# Recognition of a rubrerythrin-domain surface by a helical minibinder

A protein surface that mixes exposed hydrocarbon with charged and polar groups poses a problem of compensation. Covering the hydrocarbon is favorable, but any polar group stripped of water along the way needs a new partner. The site considered here, on a rubrerythrin diiron-binding domain-containing protein from Planctomycetota, presented aromatic, aliphatic and charged side chains on two helices joined by a short loop.

Target sequence: MKISYTSEPSSMMEILMEAIKREQESYDYYYRAALQAAKPATRKLLLNLADWEKGHIEELTNHVMELKAQMEIDRAMTGGL

Starting 65-residue minibinder: SLSLSEIARAIASTVKDDPNGKATIREILDSPGKREIFMRMLRSNAADNDLSDDEAVELIRRLLQ

Co-folded model of the target and the binder:
């Protein structure tokens, strides 16, 4: 017998939100490491990494919002499942 | 515009004489989750992905010894 796991839209949203949280933790890690850097070049590198991570978090957040909007469209088309 | 190998070498060169910077890079490479995010960022900024993730990681580790 096959165990049925549903990737329901709300469950997918929670998984994506968890991914964003992990990316935010990575951003915080780079930022705090930059504050502890002994040399300016190291600090600049780590701040650049933090900046890249922040951009990626924004991109993921936009994707989540698009998915949420699509889920509302799908609900409306199927009679409000 | 730098290849992935050139970016990896630049990172290692930047932190080589900074003990906290070296420890930070090593911790990133030793943590699969941090490593994956780190390598994704490097690849997205590389003009030429001339190394695999494993090759880039090994290069950085070797240069920081």
């Amino acid at each position: 017998m096959k165990i049925s796991y549903t990737s329901e839209p709300s469950s997918m949203m929670e998984i994506l939100m968890e991914a964003i949280k992990r990316e935010q933790e990575s951003y915080d890690y780079y930022y705090r490491a930059a504050l502890q850097a002994a040399k300016p070049a190291t600090r600049k590198l780590l701040l650049n990494l933090a900046d890249w991570e922040k951009g990626h978090i924004e991109e993921l957040t936009n994707h989540v919002m698009e998915l949420k909007a699509q889920m509302e469209i799908d609900r409306a088309m199927t009679g409000g499942l | 515009s730098l290849s992935l190998s050139e970016i990896a070498r630049a990172i290692a060169s930047t932190v080589k004489d900074d003990p906290n910077g070296k420890a930070t890079i090593r911790e990133i490479l030793d943590s699969p989750g941090k490593r994956e995010i780190f390598m994704r960022m490097l690849r997205s900024n590389a003009a030429d992905n001339d190394l695999s993730d494993d090759e880039a990681v090994e290069l950085i580790r070797r240069l920081l010894q």

All structures and outcomes described here were computed, and none was measured. Each variant was made from, and compared with, the current lead, meaning the best design up to that point.

## T24M

Swapped into the starting design, T24M impaired predicted binding. Thr24, in the binder's second helix, had rested against target Tyr29, Ala33 and Leu46. The variant could not be placed reliably on the target, perhaps because methionine was too long for the space, and threonine was retained.

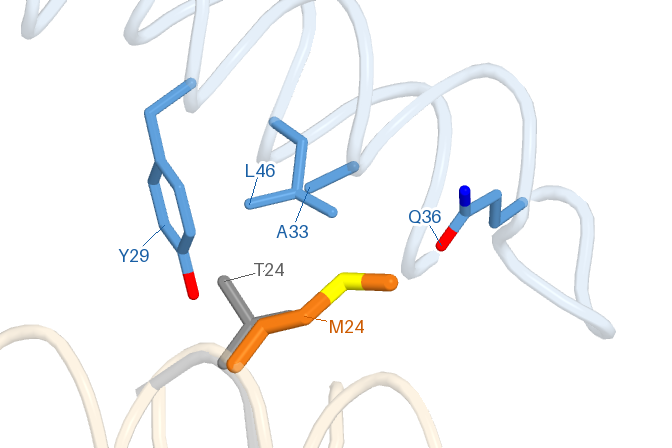
T24M beside target Tyr29, Ala33, Gln36 and Leu46, with the old side chain in gray, the new one in orange and target residues in blue. The close-ups each come from a single predicted structure, whose polar contacts are dashed; some don't hold up in repeat predictions, and the text doesn't count them.

## D18W and R40E

The variant with D18W and R40E was expected to bind far less tightly than the current lead. Binder Asp18, in the loop after the first helix, had hydrogen-bonded to target Thr42 and the backbone of Ala38 and Lys39. Binder Arg40, in the third helix, had formed a salt bridge with target Glu23. No dependable binding mode emerged, and either the bulky indole or the charge reversal could have been responsible.

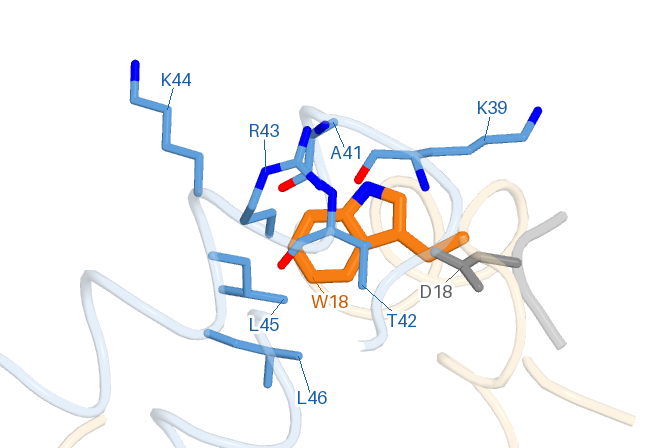
D18W laid onto the earlier design's pose, near target Lys39, Ala41, Thr42 and Leu45.

## N45H

For N45H, the computed verdict was favorable. Asn45, in the binder's third helix, had lain against target Trp52, and histidine kept the same partner. The contacts alone did not explain the gain, although an imidazole ring may meet an indole more fully than a small amide does. This variant became the current lead.

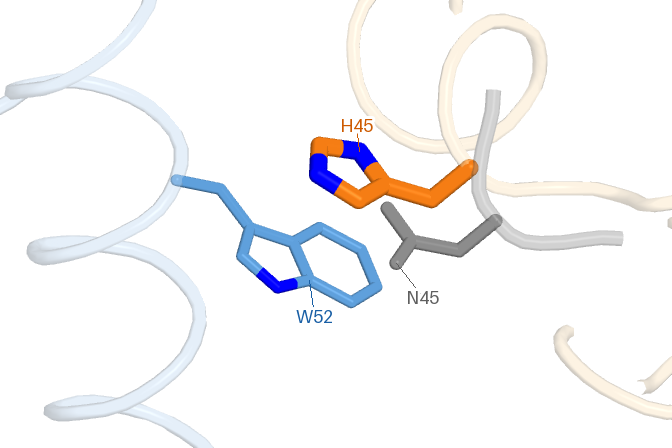
N45H beside target Trp52.

## I28W

Introduced into the current lead, I28W severely weakened modelled binding. Ile28, in the binder's second helix, had fitted against target Tyr29 and Tyr30. Tryptophan left the complex without a convincing arrangement, suggesting too little room for a large, rigid ring beside the tyrosines.

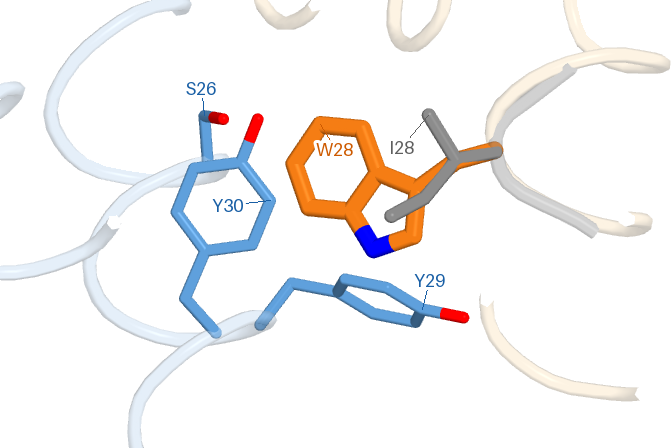
I28W superimposed on the earlier pose, with target Ser26, Tyr29 and Tyr30.

## T14A

The T14A variant was predicted to bind less tightly. Thr14, in the binder's first helix, had touched target Ala41 and Leu45. Alanine kept the latter contact and made a backbone hydrogen bond to target Thr42, which binder Val15 now also reached. However, binder Asn20 lost its hydrogen bond to the target's Gln36 backbone, and binder Arg40 parted from target His56. These losses apparently outweighed the gains.

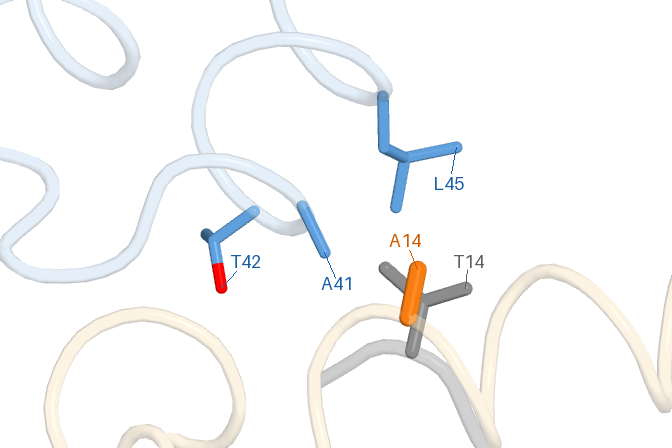
T14A with target Ala41, Thr42 and Leu45.

## D17W

The prediction for D17W was strongly unfavorable. Asp17, in the binder's loop, had only grazed target Lys39, yet the variant had no well-defined position on the target. So slight a contact did not explain the loss, which may have reflected a change in the loop's shape or charge.

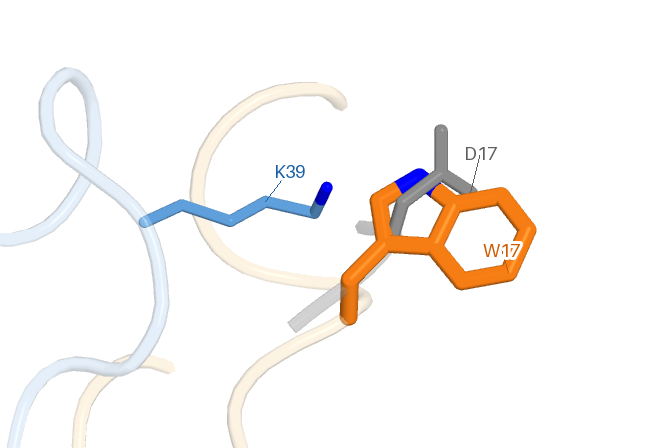
D17W near target Lys39.

## D18L

Placed in the current lead, D18L greatly impaired predicted binding. Leucine branches like aspartate, but its side chain could not replace the hydrogen bonds from the binder's loop to target Ala38, Lys39 and Thr42. No reliable complex was obtained, consistent with a need for polar recognition here.

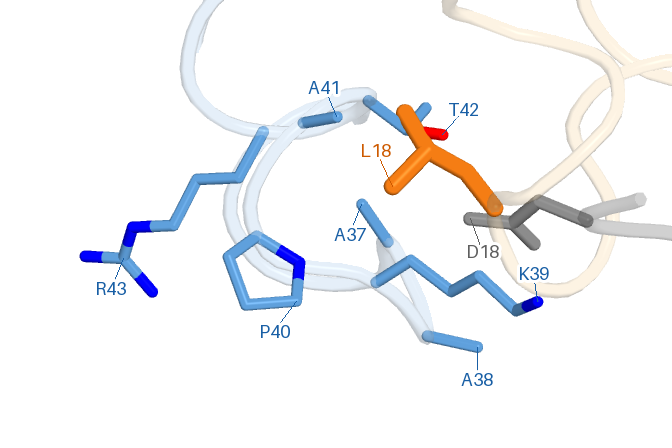
D18L overlaid on the earlier pose, with target residues Ala37 through Arg43.

## D17N and L42F

The variant combining D17N and L42F was expected to bind much more weakly. Both binder residues had been peripheral, with Asp17 brushing target Lys39 and Leu42, in the third helix, just reaching target Leu49 and Trp52. One edit removed a charge and the other added bulk, but the resulting geometry was uncertain and their effects could not be separated.

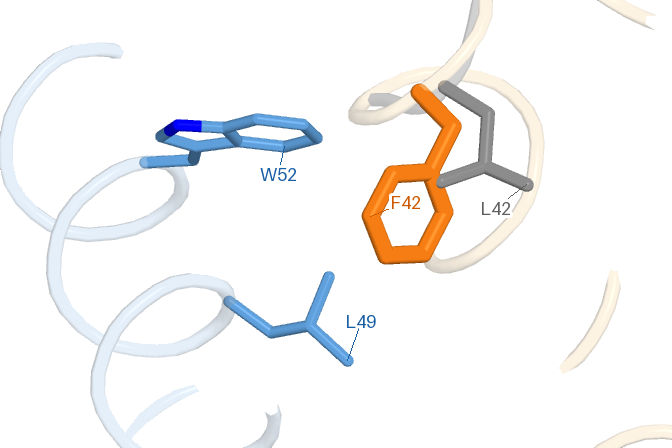
L42F laid onto the earlier pose, beside target Leu49 and Trp52.

## N20D

For N20D, the modelled verdict was strongly unfavorable. Asn20, in the binder's second helix, had hydrogen-bonded to the backbone of target Gln36, whereas aspartate found no lasting partner. Binder Asp18 also lost its hold on target Ala38, and binder Arg40 its hydrogen bond to target His56. An amide can donate a hydrogen bond to a backbone carbonyl and a carboxylate cannot, which probably explained the cost of so small a change in shape.

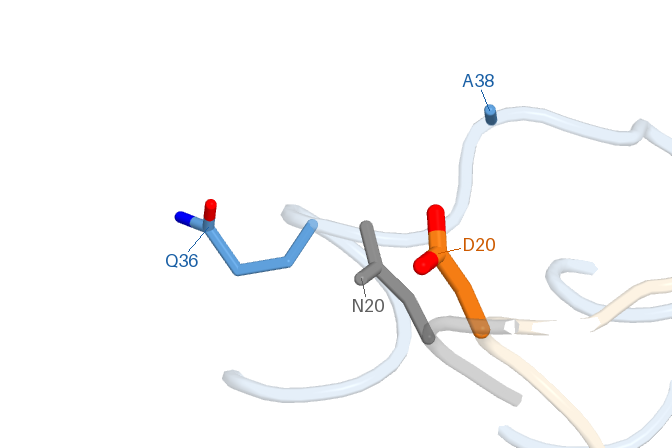
N20D with target Gln36 and Ala38.

## D18Q

Swapped into the current lead, D18Q sharply reduced predicted affinity. Glutamine kept the binder's loop polar but added a methylene and removed the charge, and no trustworthy placement resulted. The hydrogen bonds to the target's loop and Thr42 seemed to require more than polarity alone.

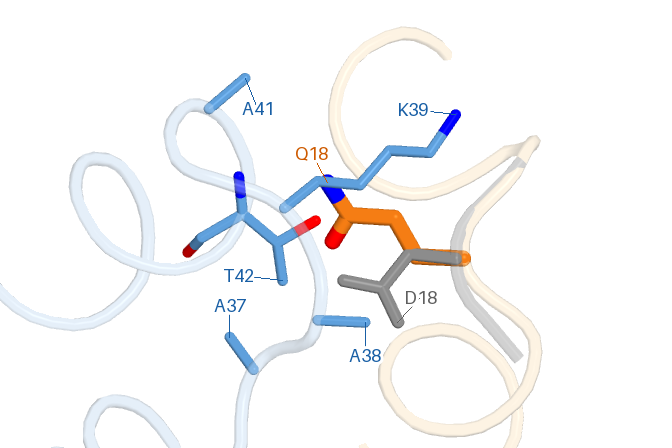
D18Q superimposed on the earlier pose, near target Ala38, Lys39 and Thr42.

## I11V and D18N

The variant bearing I11V and D18N was predicted to bind far less tightly. Valine shortened a side chain in the binder's first helix that had leaned on target Leu45, while asparagine preserved the size of binder Asp18 without its charge. The binding mode was unresolved. Earlier results cast suspicion on D18N, but I11V could also have contributed.

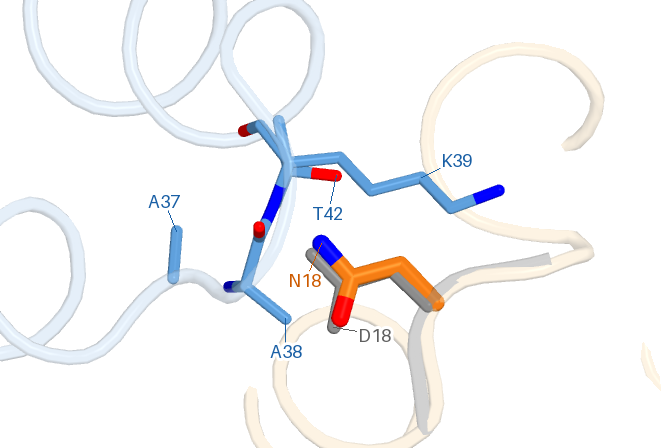
D18N overlaid on the earlier pose, with target Ala37, Ala38, Lys39 and Thr42.

## F38L and H45N

For F38L with H45N, the computed outcome was strongly unfavorable. In the binder's third helix, Leu38 still met target Leu49 and Asn45 still met target Trp52, although binder Ile37 lost contact with target Ser26. H45N reversed an earlier improvement and probably bore part of the cost. The smaller leucine may also have covered its partner less well than phenylalanine.

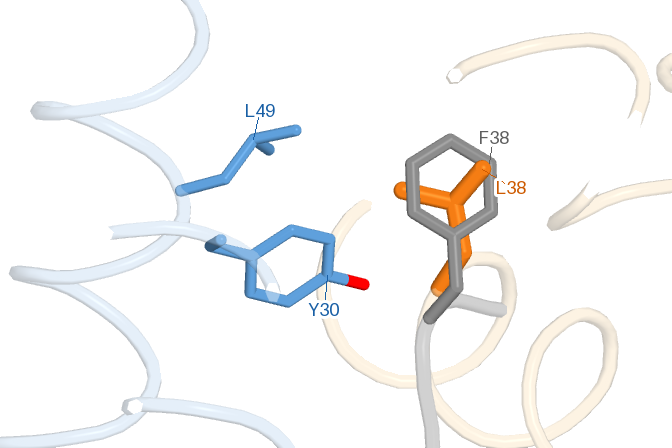
F38L beside target Tyr30 and Leu49.

## D17G and M41A

Introduced together, D17G and M41A greatly weakened modelled binding. Met41, in the binder's third helix, had spanned target Tyr30, Leu49, Trp52 and Glu53, whereas binder Asp17 had scarcely reached target Lys39. Alanine may have left a cavity and glycine may have loosened the loop, but there was no credible complex in which to check either idea.

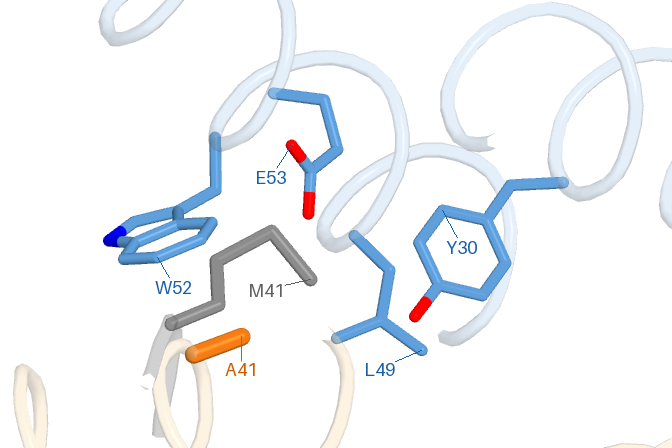
M41A among target Tyr30, Leu49, Trp52 and Glu53.

## R40N and H45V

The variant with R40N and H45V was expected to bind less tightly. In the current lead, binder Arg40 had formed salt bridges with target Glu23 and Glu53 and a hydrogen bond with target His56. Asparagine merely skimmed target Trp52, and binder Val45 did not sustain histidine's contact with that ring. Both edits removed interactions, so both may have contributed.

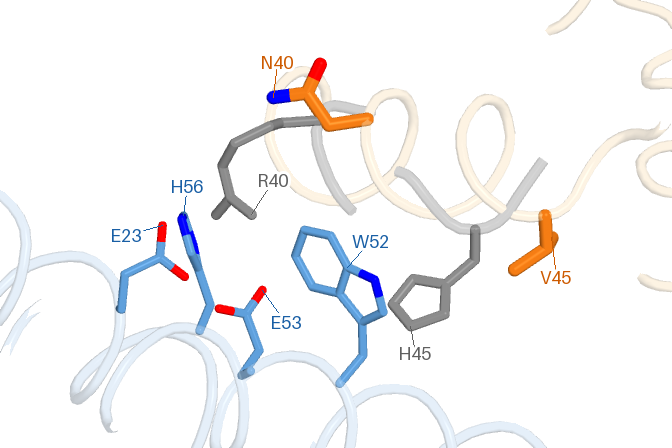
R40N and H45V with target Glu23, Trp52, Glu53 and His56.

## D18Y

The predicted verdict on D18Y was strongly unfavorable. A bulky phenol replaced the binder carboxylate that had nestled against target Ala38, Lys39 and Thr42, and the variant found no clear seat. As with the other replacements here, the likely cause was the loss of a compact, charged hydrogen-bond acceptor.

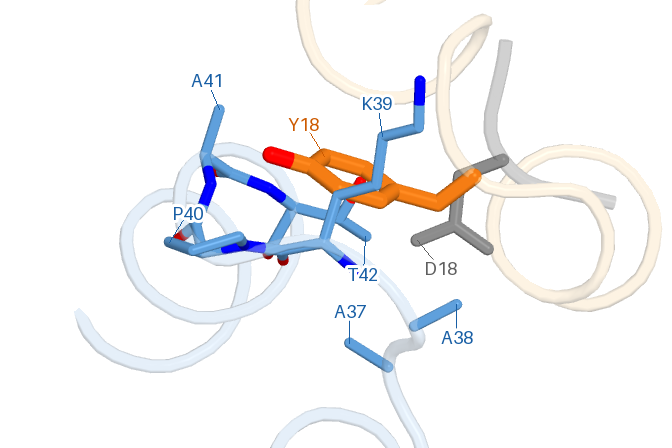
D18Y laid onto the earlier pose, with target residues Ala37 through Thr42.

## D18P and L42F

Placed in the current lead, D18P and L42F severely impaired predicted binding. Proline removed the binder's hydrogen-bonding carboxylate and constrained its loop, while phenylalanine enlarged a side chain at the edge of target Leu49 and Trp52. The complex was poorly defined. Losing aspartate may have been sufficient, and L42F was never examined alone.

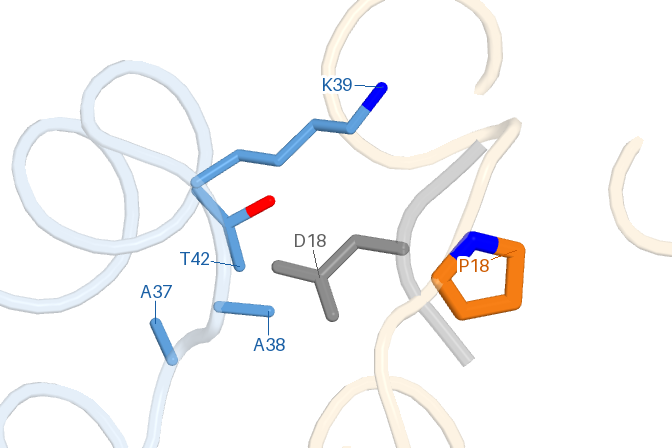
D18P superimposed on the earlier pose, near target Ala37, Ala38, Lys39 and Thr42.

## K34W and R40D

The variant combining K34W and R40D was computed to bind far more weakly. Lys34, in the binder's third helix, had lain along target Tyr29, and binder Arg40 had paired with target Glu23 and Glu53. Crowding by tryptophan and repulsion between carboxylates were both plausible, but no reliable structure distinguished them.

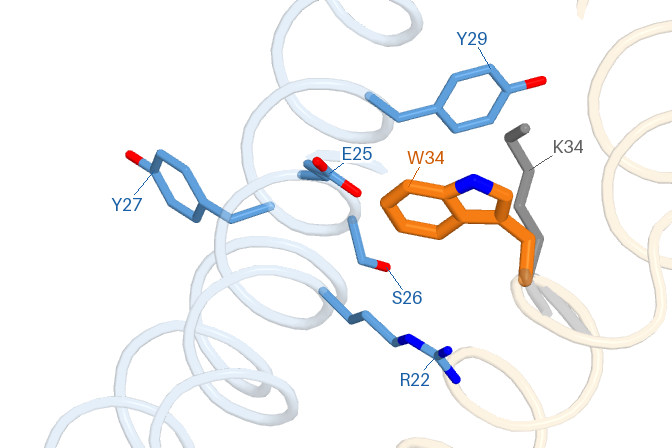
K34W overlaid on the earlier pose, with target Arg22, Glu25, Ser26, Tyr27 and Tyr29.

## D17E and M41R

For D17E with M41R, the modelled verdict was favorable. Binder Glu17, like aspartate before it, only grazed target Lys39. Binder Arg41 gave up methionine's contacts with target Tyr30 and Leu49 but stayed against Trp52, formed salt bridges with Glu23 and Glu53, and hydrogen-bonded to His56, which binder Arg40 released.

Arginine's long stem and cationic tip appeared well suited to an aromatic surface bordered by acids. The contacts thus pointed to M41R, although neither edit was isolated. Both were carried forward, alongside N45H, in the new lead.

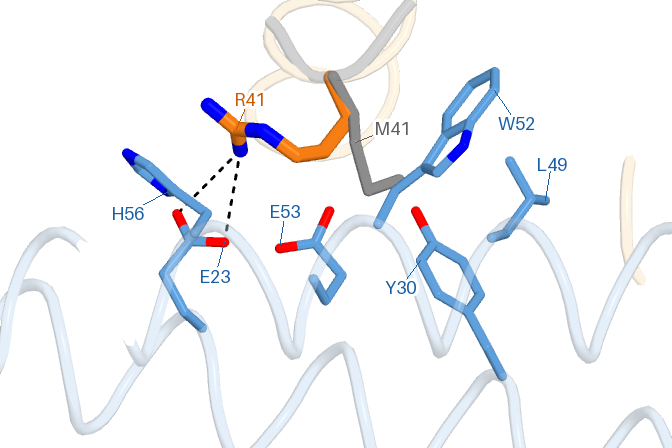
M41R among target Glu23, Tyr30, Leu49, Trp52, Glu53 and His56.

## H45L

Swapped into the current lead, H45L greatly reduced predicted affinity. Binder His45 had rested on target Trp52, but leucine made no persistent contact. Binder Ile37 also left target Arg22, and a contact gained between binder Thr24 and target Leu46 did not compensate. Together with the asparagine and valine variants, this suggested that a flat, polar group suited the position better than a branched hydrocarbon.

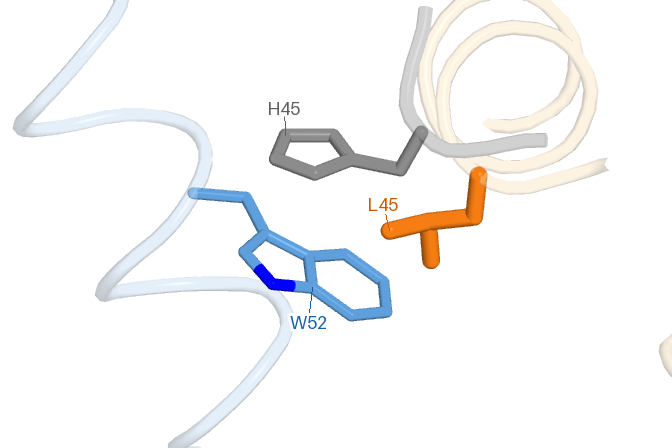
H45L beside target Trp52.

## What the target asked of a binder

The best design carried D17E, M41R and N45H, and was predicted to bind far better than the starting design.

Final sequence: SLSLSEIARAIASTVKEDPNGKATIREILDSPGKREIFMRRLRSHAADNDLSDDEAVELIRRLLQ

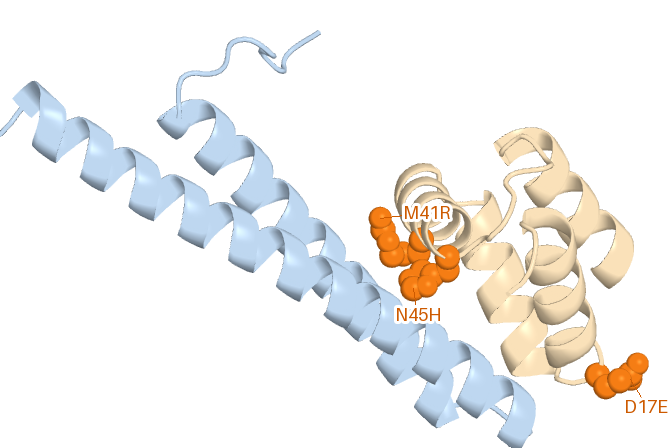
The whole final complex, with the target in pale blue, the binder in pale orange and the side chains that differ from the start as orange spheres.

Around the target's loop, the predictions favored precise polar partners. Binder Asp18 engaged target Thr42 and the backbone of Ala38 and Lys39, and every variant that replaced it fared far worse. Binder position 20 was better served by an amide than an acid opposite the target's Gln36 backbone.

Along the target's helices, the predictions favored keeping the original fit. Binder Ile11 and Thr14 covered target Leu45, and binder Phe38 met target Leu49. Binder Thr24, Glu27, Ile28 and Lys34 surrounded target Tyr29, with the glutamate supplying a hydrogen bond.

At the patch formed by target Glu23, Trp52, Glu53 and His56, the favored arrangement was a long cation at binder position 41 and histidine at 45, with binder Leu42 also touching the indole. Binder Arg40 ended without its salt bridges and near the like charge of target Arg22, so its value in the final design was uncertain.

The predictions argued against methionine at binder position 24, tryptophan at 17 or 28, alanine at 14 and leucine at 45. Acids at 40, leucine at 38 and alanine at 41 also appeared best avoided, although the evidence against them came only from paired edits.